Interface edits in a minibinder against a bacterial DUF6922 domain-containing protein

The starting design is an 89-residue minibinder that rests its first and third helices and an N-terminal loop on a mostly helical surface of a bacterial DUF6922 domain-containing protein. All structures and outcomes described here are model predictions, untested by experiment.

Target sequence: MAILVKKIGGRKYAYLAYRHGKKVVHKYLGTASNPEVMQKMQEMAKEKEIPDKFSTLFWDTAPSRIDLKKNSRYVIERVLEIGGLNAVQWIQRIYPTRLIIEVCESSRKVSERSKNFWRIWLGY

Starting design: GEVKYLSREAKEILFNIILAEERELERRGVDYLSPKEKERIVEILYKKARRELRKRGVRLSDEELYDVVYYLVFLQLDAFFIRLRIARQ

Structure prediction before any mutation:
Amino acid sequence: MAILVKKIGGRKYAYLAYRHGKKVVHKYLGTASNPEVMQKMQEMAKEKEIPDKFSTLFWDTAPSRIDLKKNSRYVIERVLEIGGLNAVQWIQRIYPTRLIIEVCESSRKVSERSKNFWRIWLGY
Amino acid sequence: GEVKYLSREAKEILFNIILAEERELERRGVDYLSPKEKERIVEILYKKARRELRKRGVRLSDEELYDVVYYLVFLQLDAFFIRLRIARQ
């Protein structure tokens, strides 16, 4: 699923491109000057910051509402407790390991079992 | 005392062991394991990990390795089942 923007006569028109069977369908969303269209485009852009394979970790929050900088503690906590090893590899590419360790030790949302594992796995 | 550091090689071996188990459970359509069933998997994977890591001179005690495998099984498999359950809703 992707956003397409077409510029015609100096105006920008937004479309949603998605797969329906073997065809790609374009659904018109509106002009890019429309605030509701702009908000939807921004929400979809934020959604893509989180790899699709990890989106289920954040089932209680729309992915577009998660800001990796502002919500770093929330993201780290969820990954450490239920994300598994692949998800930790992902957040190590975007956060310094010392921040991950700090959250691990300071958070009540990371169980003692998980803390014990991460102390050994991350070597601290 | 001092916390033992897992080498990159040891982590790769442990990671591959648990991922193979995860893939097998997925292939069989398993989406839940009781704590007792997970403990059985810990025993099996611990023996495999011990064999593989001893060949490479990893300096964890048997007790430390058991704890690592125990936490890894519970961490990784619980995360896997949670993701599966959410994806089906």

Binder helix 3 runs along the site, with V68, Y71, L72 and L75 against the target helix spanning R113 to W121. Further along, binder Q76 and R83 hydrogen-bond to the target backbone, binder A79 and I82 meet target I82, and binder I86 lies against target T56 and W59. From the loop and helix 1, binder L6, K11 and L14 gather around target W121, while binder F15 covers target L85 and N86. Each design is made from, and compared with, the best so far, called the working design.

Benchmarked against the working design, R83E ranks about equally for predicted binding and is not kept. The helix 3 arginine lies against target L57 and hydrogen-bonds to the backbone of target G83, whereas glutamate only grazes target K53, F54 and N86. The binder shifts and its L75 finds new partners in target I82 and G84, which may offset the loss.

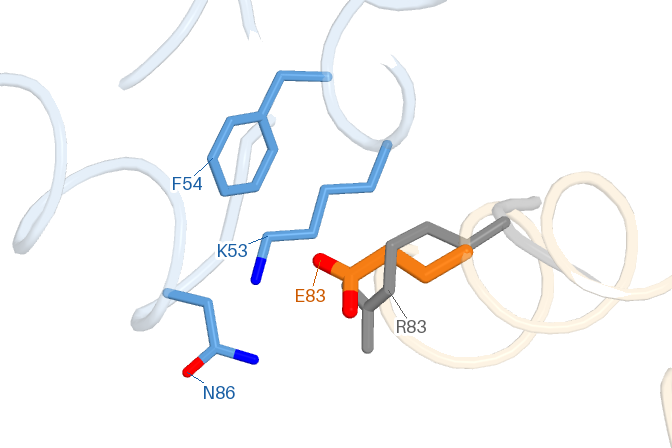
Binder edit R83E near target K53, F54 and N86, with the old binder laid onto the new pose, the old side chain in gray, the new one in orange and target residues in blue. Here and below, any dashes link polar atoms that lie close in one sampled model; the text goes by what most predictions agree on, which may be fewer bonds.

For L6F, the predicted verdict is destabilizing for binding. The loop leucine sits against target I120 and W121, and with phenylalanine the binder cannot be placed reliably. A rigid aromatic ring may be too bulky for this spot.

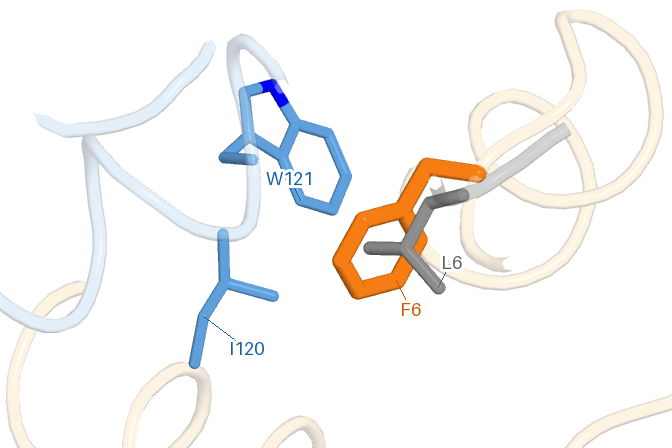
Binder edit L6F with target I120 and W121.

In the modelled complex, K11Q is an affinity-reducing change. The helix 1 lysine lies along target W121 and hydrogen-bonds to its backbone. Glutamine is shorter and uncharged, and either difference could matter, but the variant's pose is too uncertain to tell.

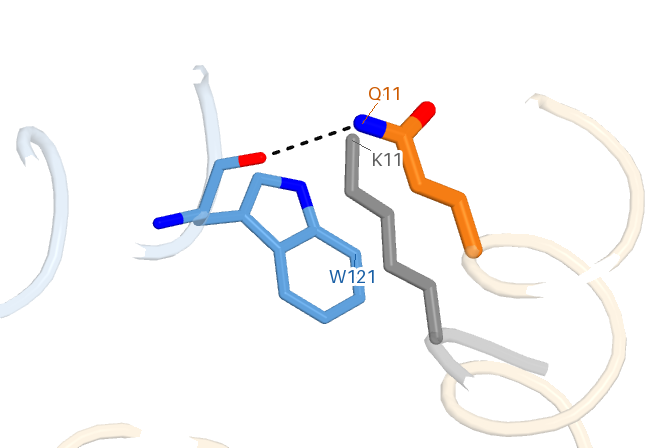
Binder edit K11Q with target W121.

The affinity of the L75F design is estimated to be close to that of the working design, which stays unchanged. The ring on helix 3 keeps leucine's contacts with target F117 and W118 and adds target S114, while binder Y71 leaves target R113. The extra bulk seems to be accommodated without net benefit.

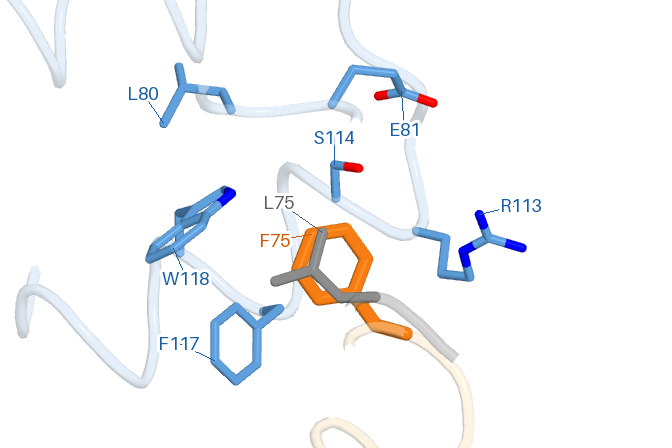
Binder edit L75F with target L80, E81, R113, S114, F117 and W118.

Against the working design, F74V ranks lower for predicted binding. This helix 3 phenylalanine has no persistent target contact and the variant has no dependable pose, so contacts do not explain the result. Valine's weak helix-forming tendency is one possible cause.

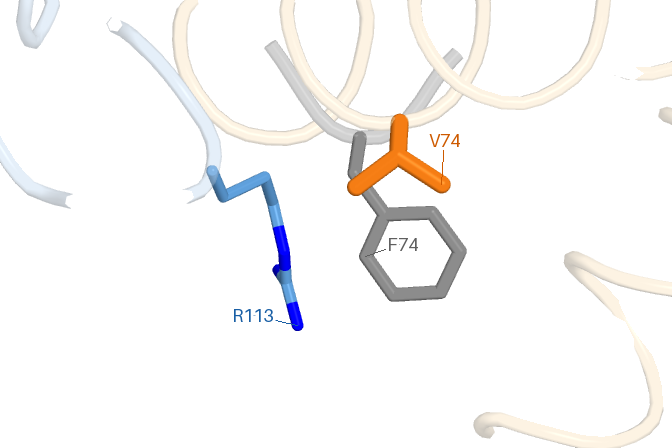
Binder edit F74V with target R113.

The edit Q76H is predicted to destabilize binding. The helix 3 glutamine hydrogen-bonds to the backbone of target L85, and with histidine no clear binding mode emerges. The less flexible ring may be unable to reproduce the amide's geometry.

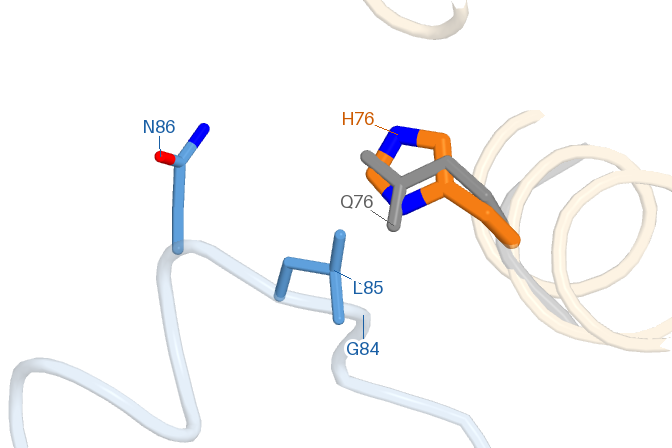
Binder edit Q76H with target G84, L85 and N86.

The helix 3 pair L72P/F74L is computed to reduce affinity. Binder L72 originally touches target L85 and F117, binder F74 has no steady partner, and the variant's placement is unresolved. Proline probably disrupts the helix, although the effects of the two edits cannot be separated.

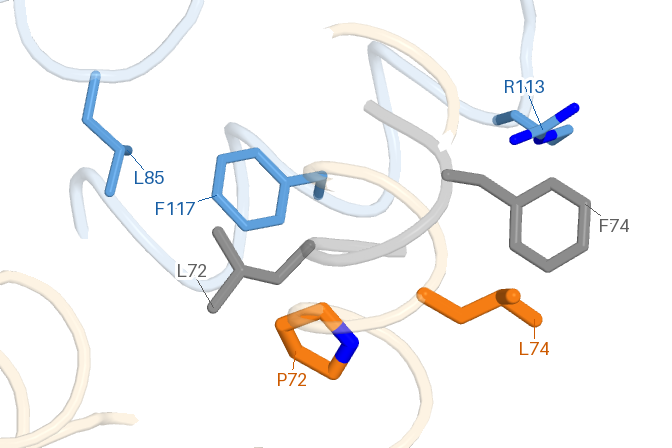
Binder edits L72P/F74L with target L85, R113 and F117.

The affinity of the D67R design is estimated to be far higher than that of the working design, and the edit is carried forward. The helix 3 aspartate makes no lasting target contact, and arginine only brushes target I120. Elsewhere, binder Q76 gains target F117 and binder R83 adds a hydrogen bond to the backbone of target I82, while binder Y71, L72 and L75 lose some packing. So light a direct contact hardly explains the large gain, which may come from the charge reversal or a reseating of the helix.

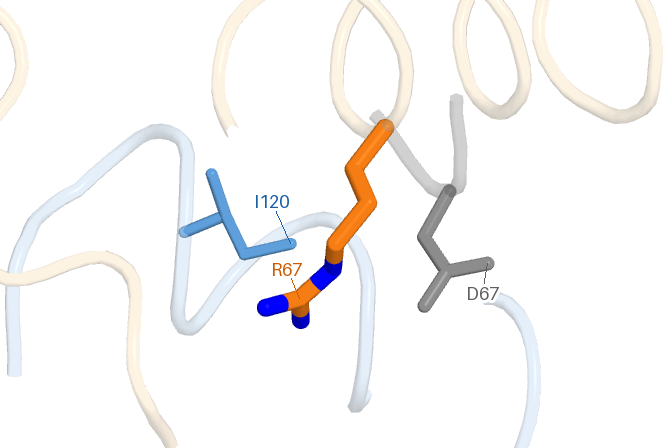
Binder edit D67R with target I120.

Benchmarked against the working design, now carrying R67, L72F ranks far lower for predicted binding. Leucine rests on target F117, but phenylalanine scarcely reaches it, and binder L75 loses F117 too. Binder I18 and L19 gain contacts with target L85 and N86, respectively, which suggests that in this setting the ring tips the binder toward helix 1 at the expense of helix 3.

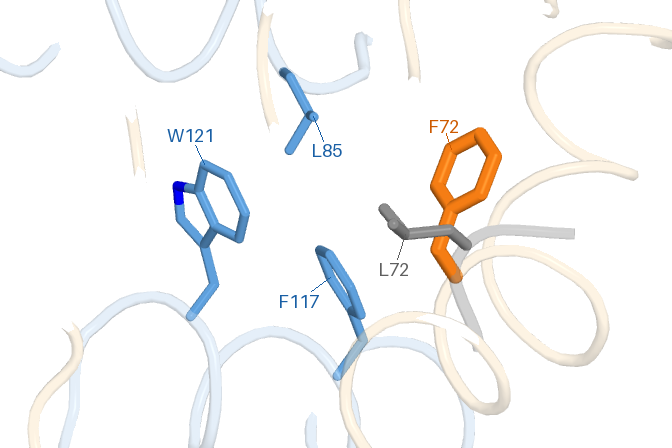
Binder edit L72F with target L85, F117 and W121.

For I18F/L19M, the predicted verdict is stabilizing for binding, and both helix 1 edits join the working design. Binder F18 only skims target L85, as isoleucine does. At position 19, leucine's faint contact with target N86 gives way to methionine packing against target L85. Binder L72 also regains L85, although binder L75 loses target F117. Better burial of the target leucine may explain the gain, but neither edit can be credited alone.

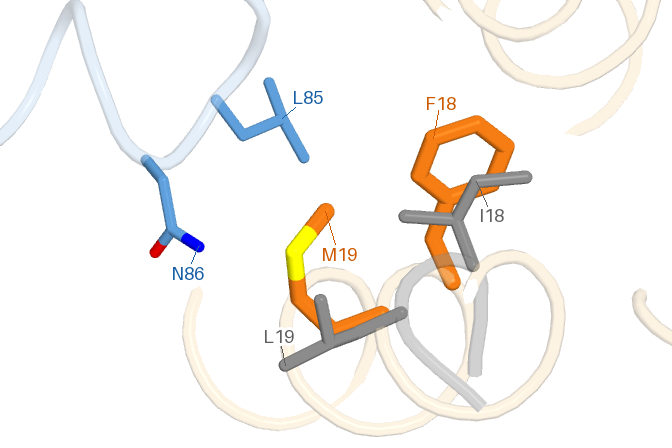
Binder edits I18F/L19M with target L85 and N86.

In the modelled complex, L75S is an affinity-enhancing change, and it is retained. Leucine here contacts only target R113, whereas serine contacts both R113 and F117. Binder D78 forms a salt bridge with target R113, although the like-charged binder K38 also comes close and binder M19 loses target L85. The small polar side chain may let helix 3 settle closer around the target arginine, which the earlier phenylalanine would not allow.

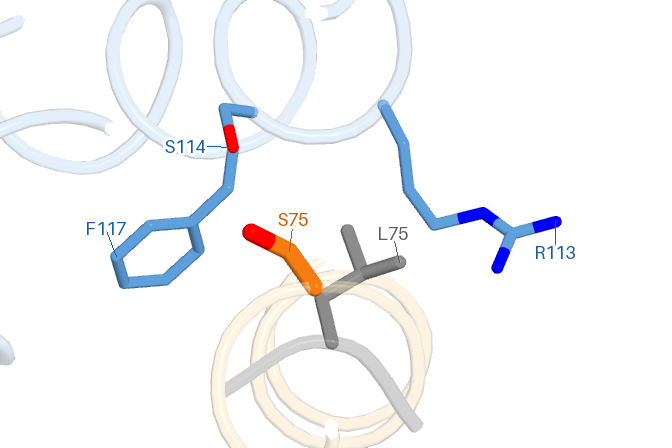
Binder edit L75S with target R113, S114 and F117.

The estimated affinity of the E64I design is close to that of the working design, and the edit is set aside. The helix 3 glutamate has no stable target contact, and isoleucine just reaches target I120. New hydrogen bonds from binder Y71 and S75 to target N116 and S114, respectively, may be balanced by losses that include the salt bridge from binder D78.

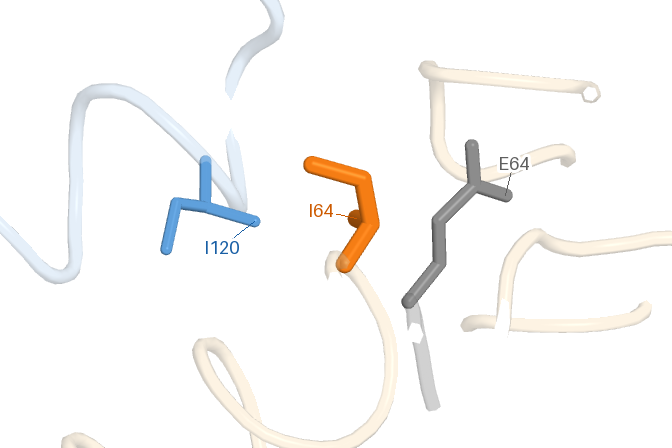
Binder edit E64I with target I120.

Compared with the working design, L6M/F15K ranks about equally for predicted binding, and neither edit is kept. Methionine preserves the loop's contact with target W121. On helix 1, lysine lies against target L85 as phenylalanine does, and replaces packing against target N86 with hydrogen bonds to N86 and Q89. Its aliphatic stem and charged tip appear to suit this partly polar patch.

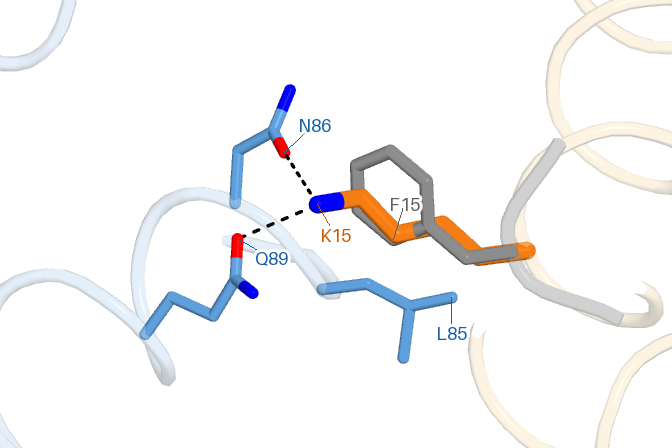
Binder edit F15K with target L85, N86 and Q89.

The edit L6I is predicted to be neutral for binding and is not adopted. Leucine's packing against target W121 is replaced by a glancing contact with target I120. Binder V68 picks up W121, possibly compensating.

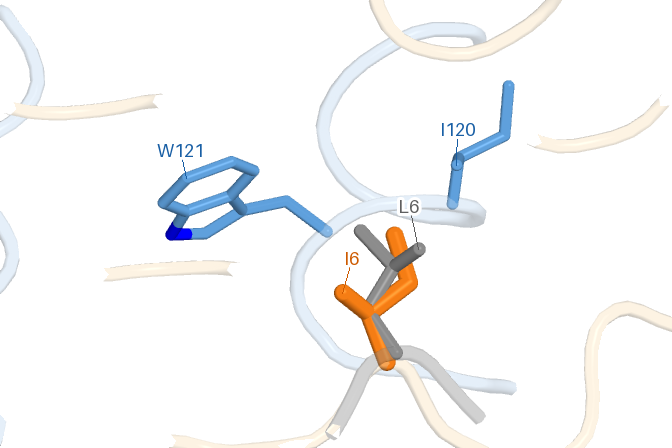
Binder edit L6I with target I120 and W121.

K11R is computed to be an affinity-neutral change, so lysine stays. Arginine still lies along target W121 but lacks the backbone hydrogen bond. Taken with K11Q, made in an earlier background, this suggests that length or positive charge matters more than that bond.

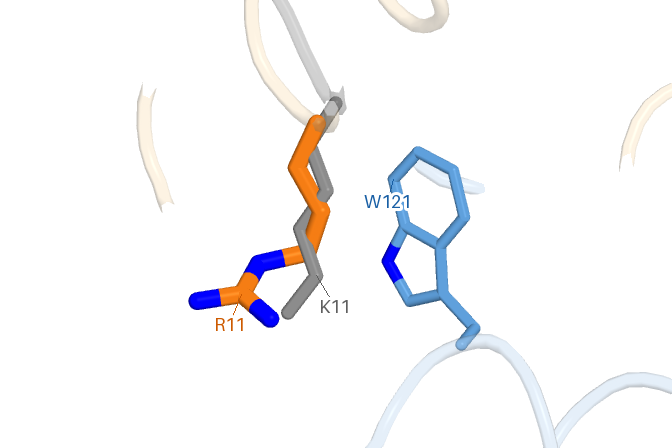
Binder edit K11R with target W121.

The affinity of the Y5F design is estimated to be near that of the working design, and tyrosine remains. In the loop, tyrosine is marginally in contact with target G123, while phenylalanine settles against it. The hydroxyl appears to contribute little.

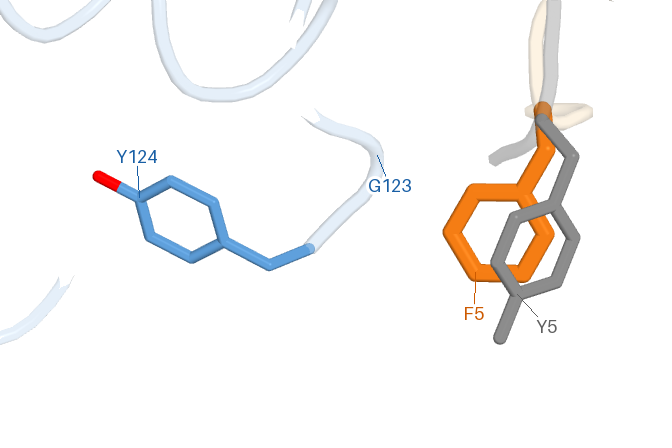
Binder edit Y5F with target G123 and Y124.

Benchmarked against the working design, which now carries F18, M19, R67 and S75, L72F ranks higher for predicted binding and is kept. The ring holds target F117 but gives up leucine's contact with target L85, and binder F18 now packs against target L85, F117 and W121. This aromatic cluster apparently outweighs the loss of binder D78's salt bridge and of binder Y71's contact with target I120. The same edit ranks far lower before I18F/L19M and L75S are present, so its value depends on one or more of them, perhaps because F18 supplies a partner or S75 makes room.

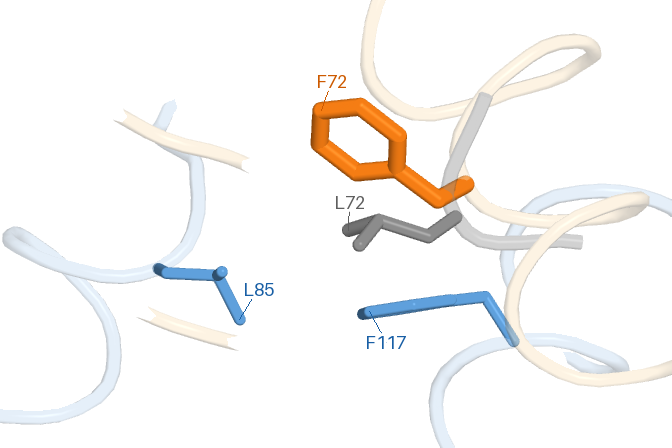
Binder edit L72F with target L85 and F117.

The best design overall is I18F/L19M/D67R/L72F/L75S, which ranks far above the start for predicted binding and has a confidently modelled interface.

Final design: GEVKYLSREAKEILFNIFMAEERELERRGVDYLSPKEKERIVEILYKKARRELRKRGVRLSDEELYRVVYYFVFSQLDAFFIRLRIARQ

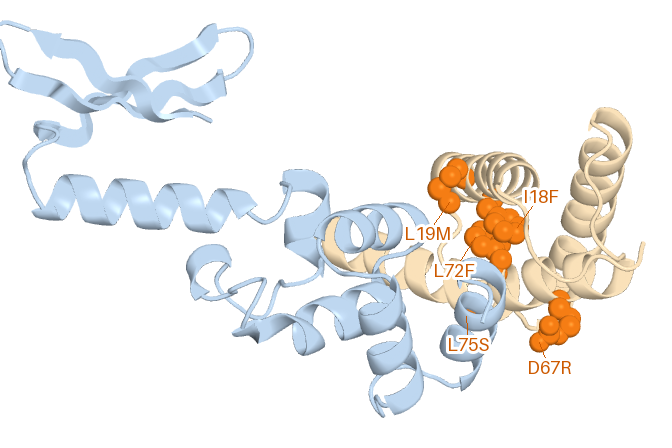
The whole final complex, with the target in pale blue, the binder in pale orange and side chains that differ from the start as orange spheres.

The predictions favor a binder that covers target L85, F117, I120 and W121 with nonpolar side chains, supplied here by binder L6, L14, F15, F18, M19, V68, Y71 and F72. They favor arginine over aspartate at binder position 67, a long cationic residue at 11, serine over leucine at 75 and glutamine over histidine at 76. Binder A79, I82, R83 and I86 extend the interface toward target I82, G83, T56, L57 and W59, though position 83 tolerates glutamate with a shifted pose. The predictions argue against phenylalanine in place of an aliphatic residue at binder position 6, valine at 74 and, probably, proline within helix 3. Phenylalanine at 72 is favored only in the background that includes F18, M19 and S75.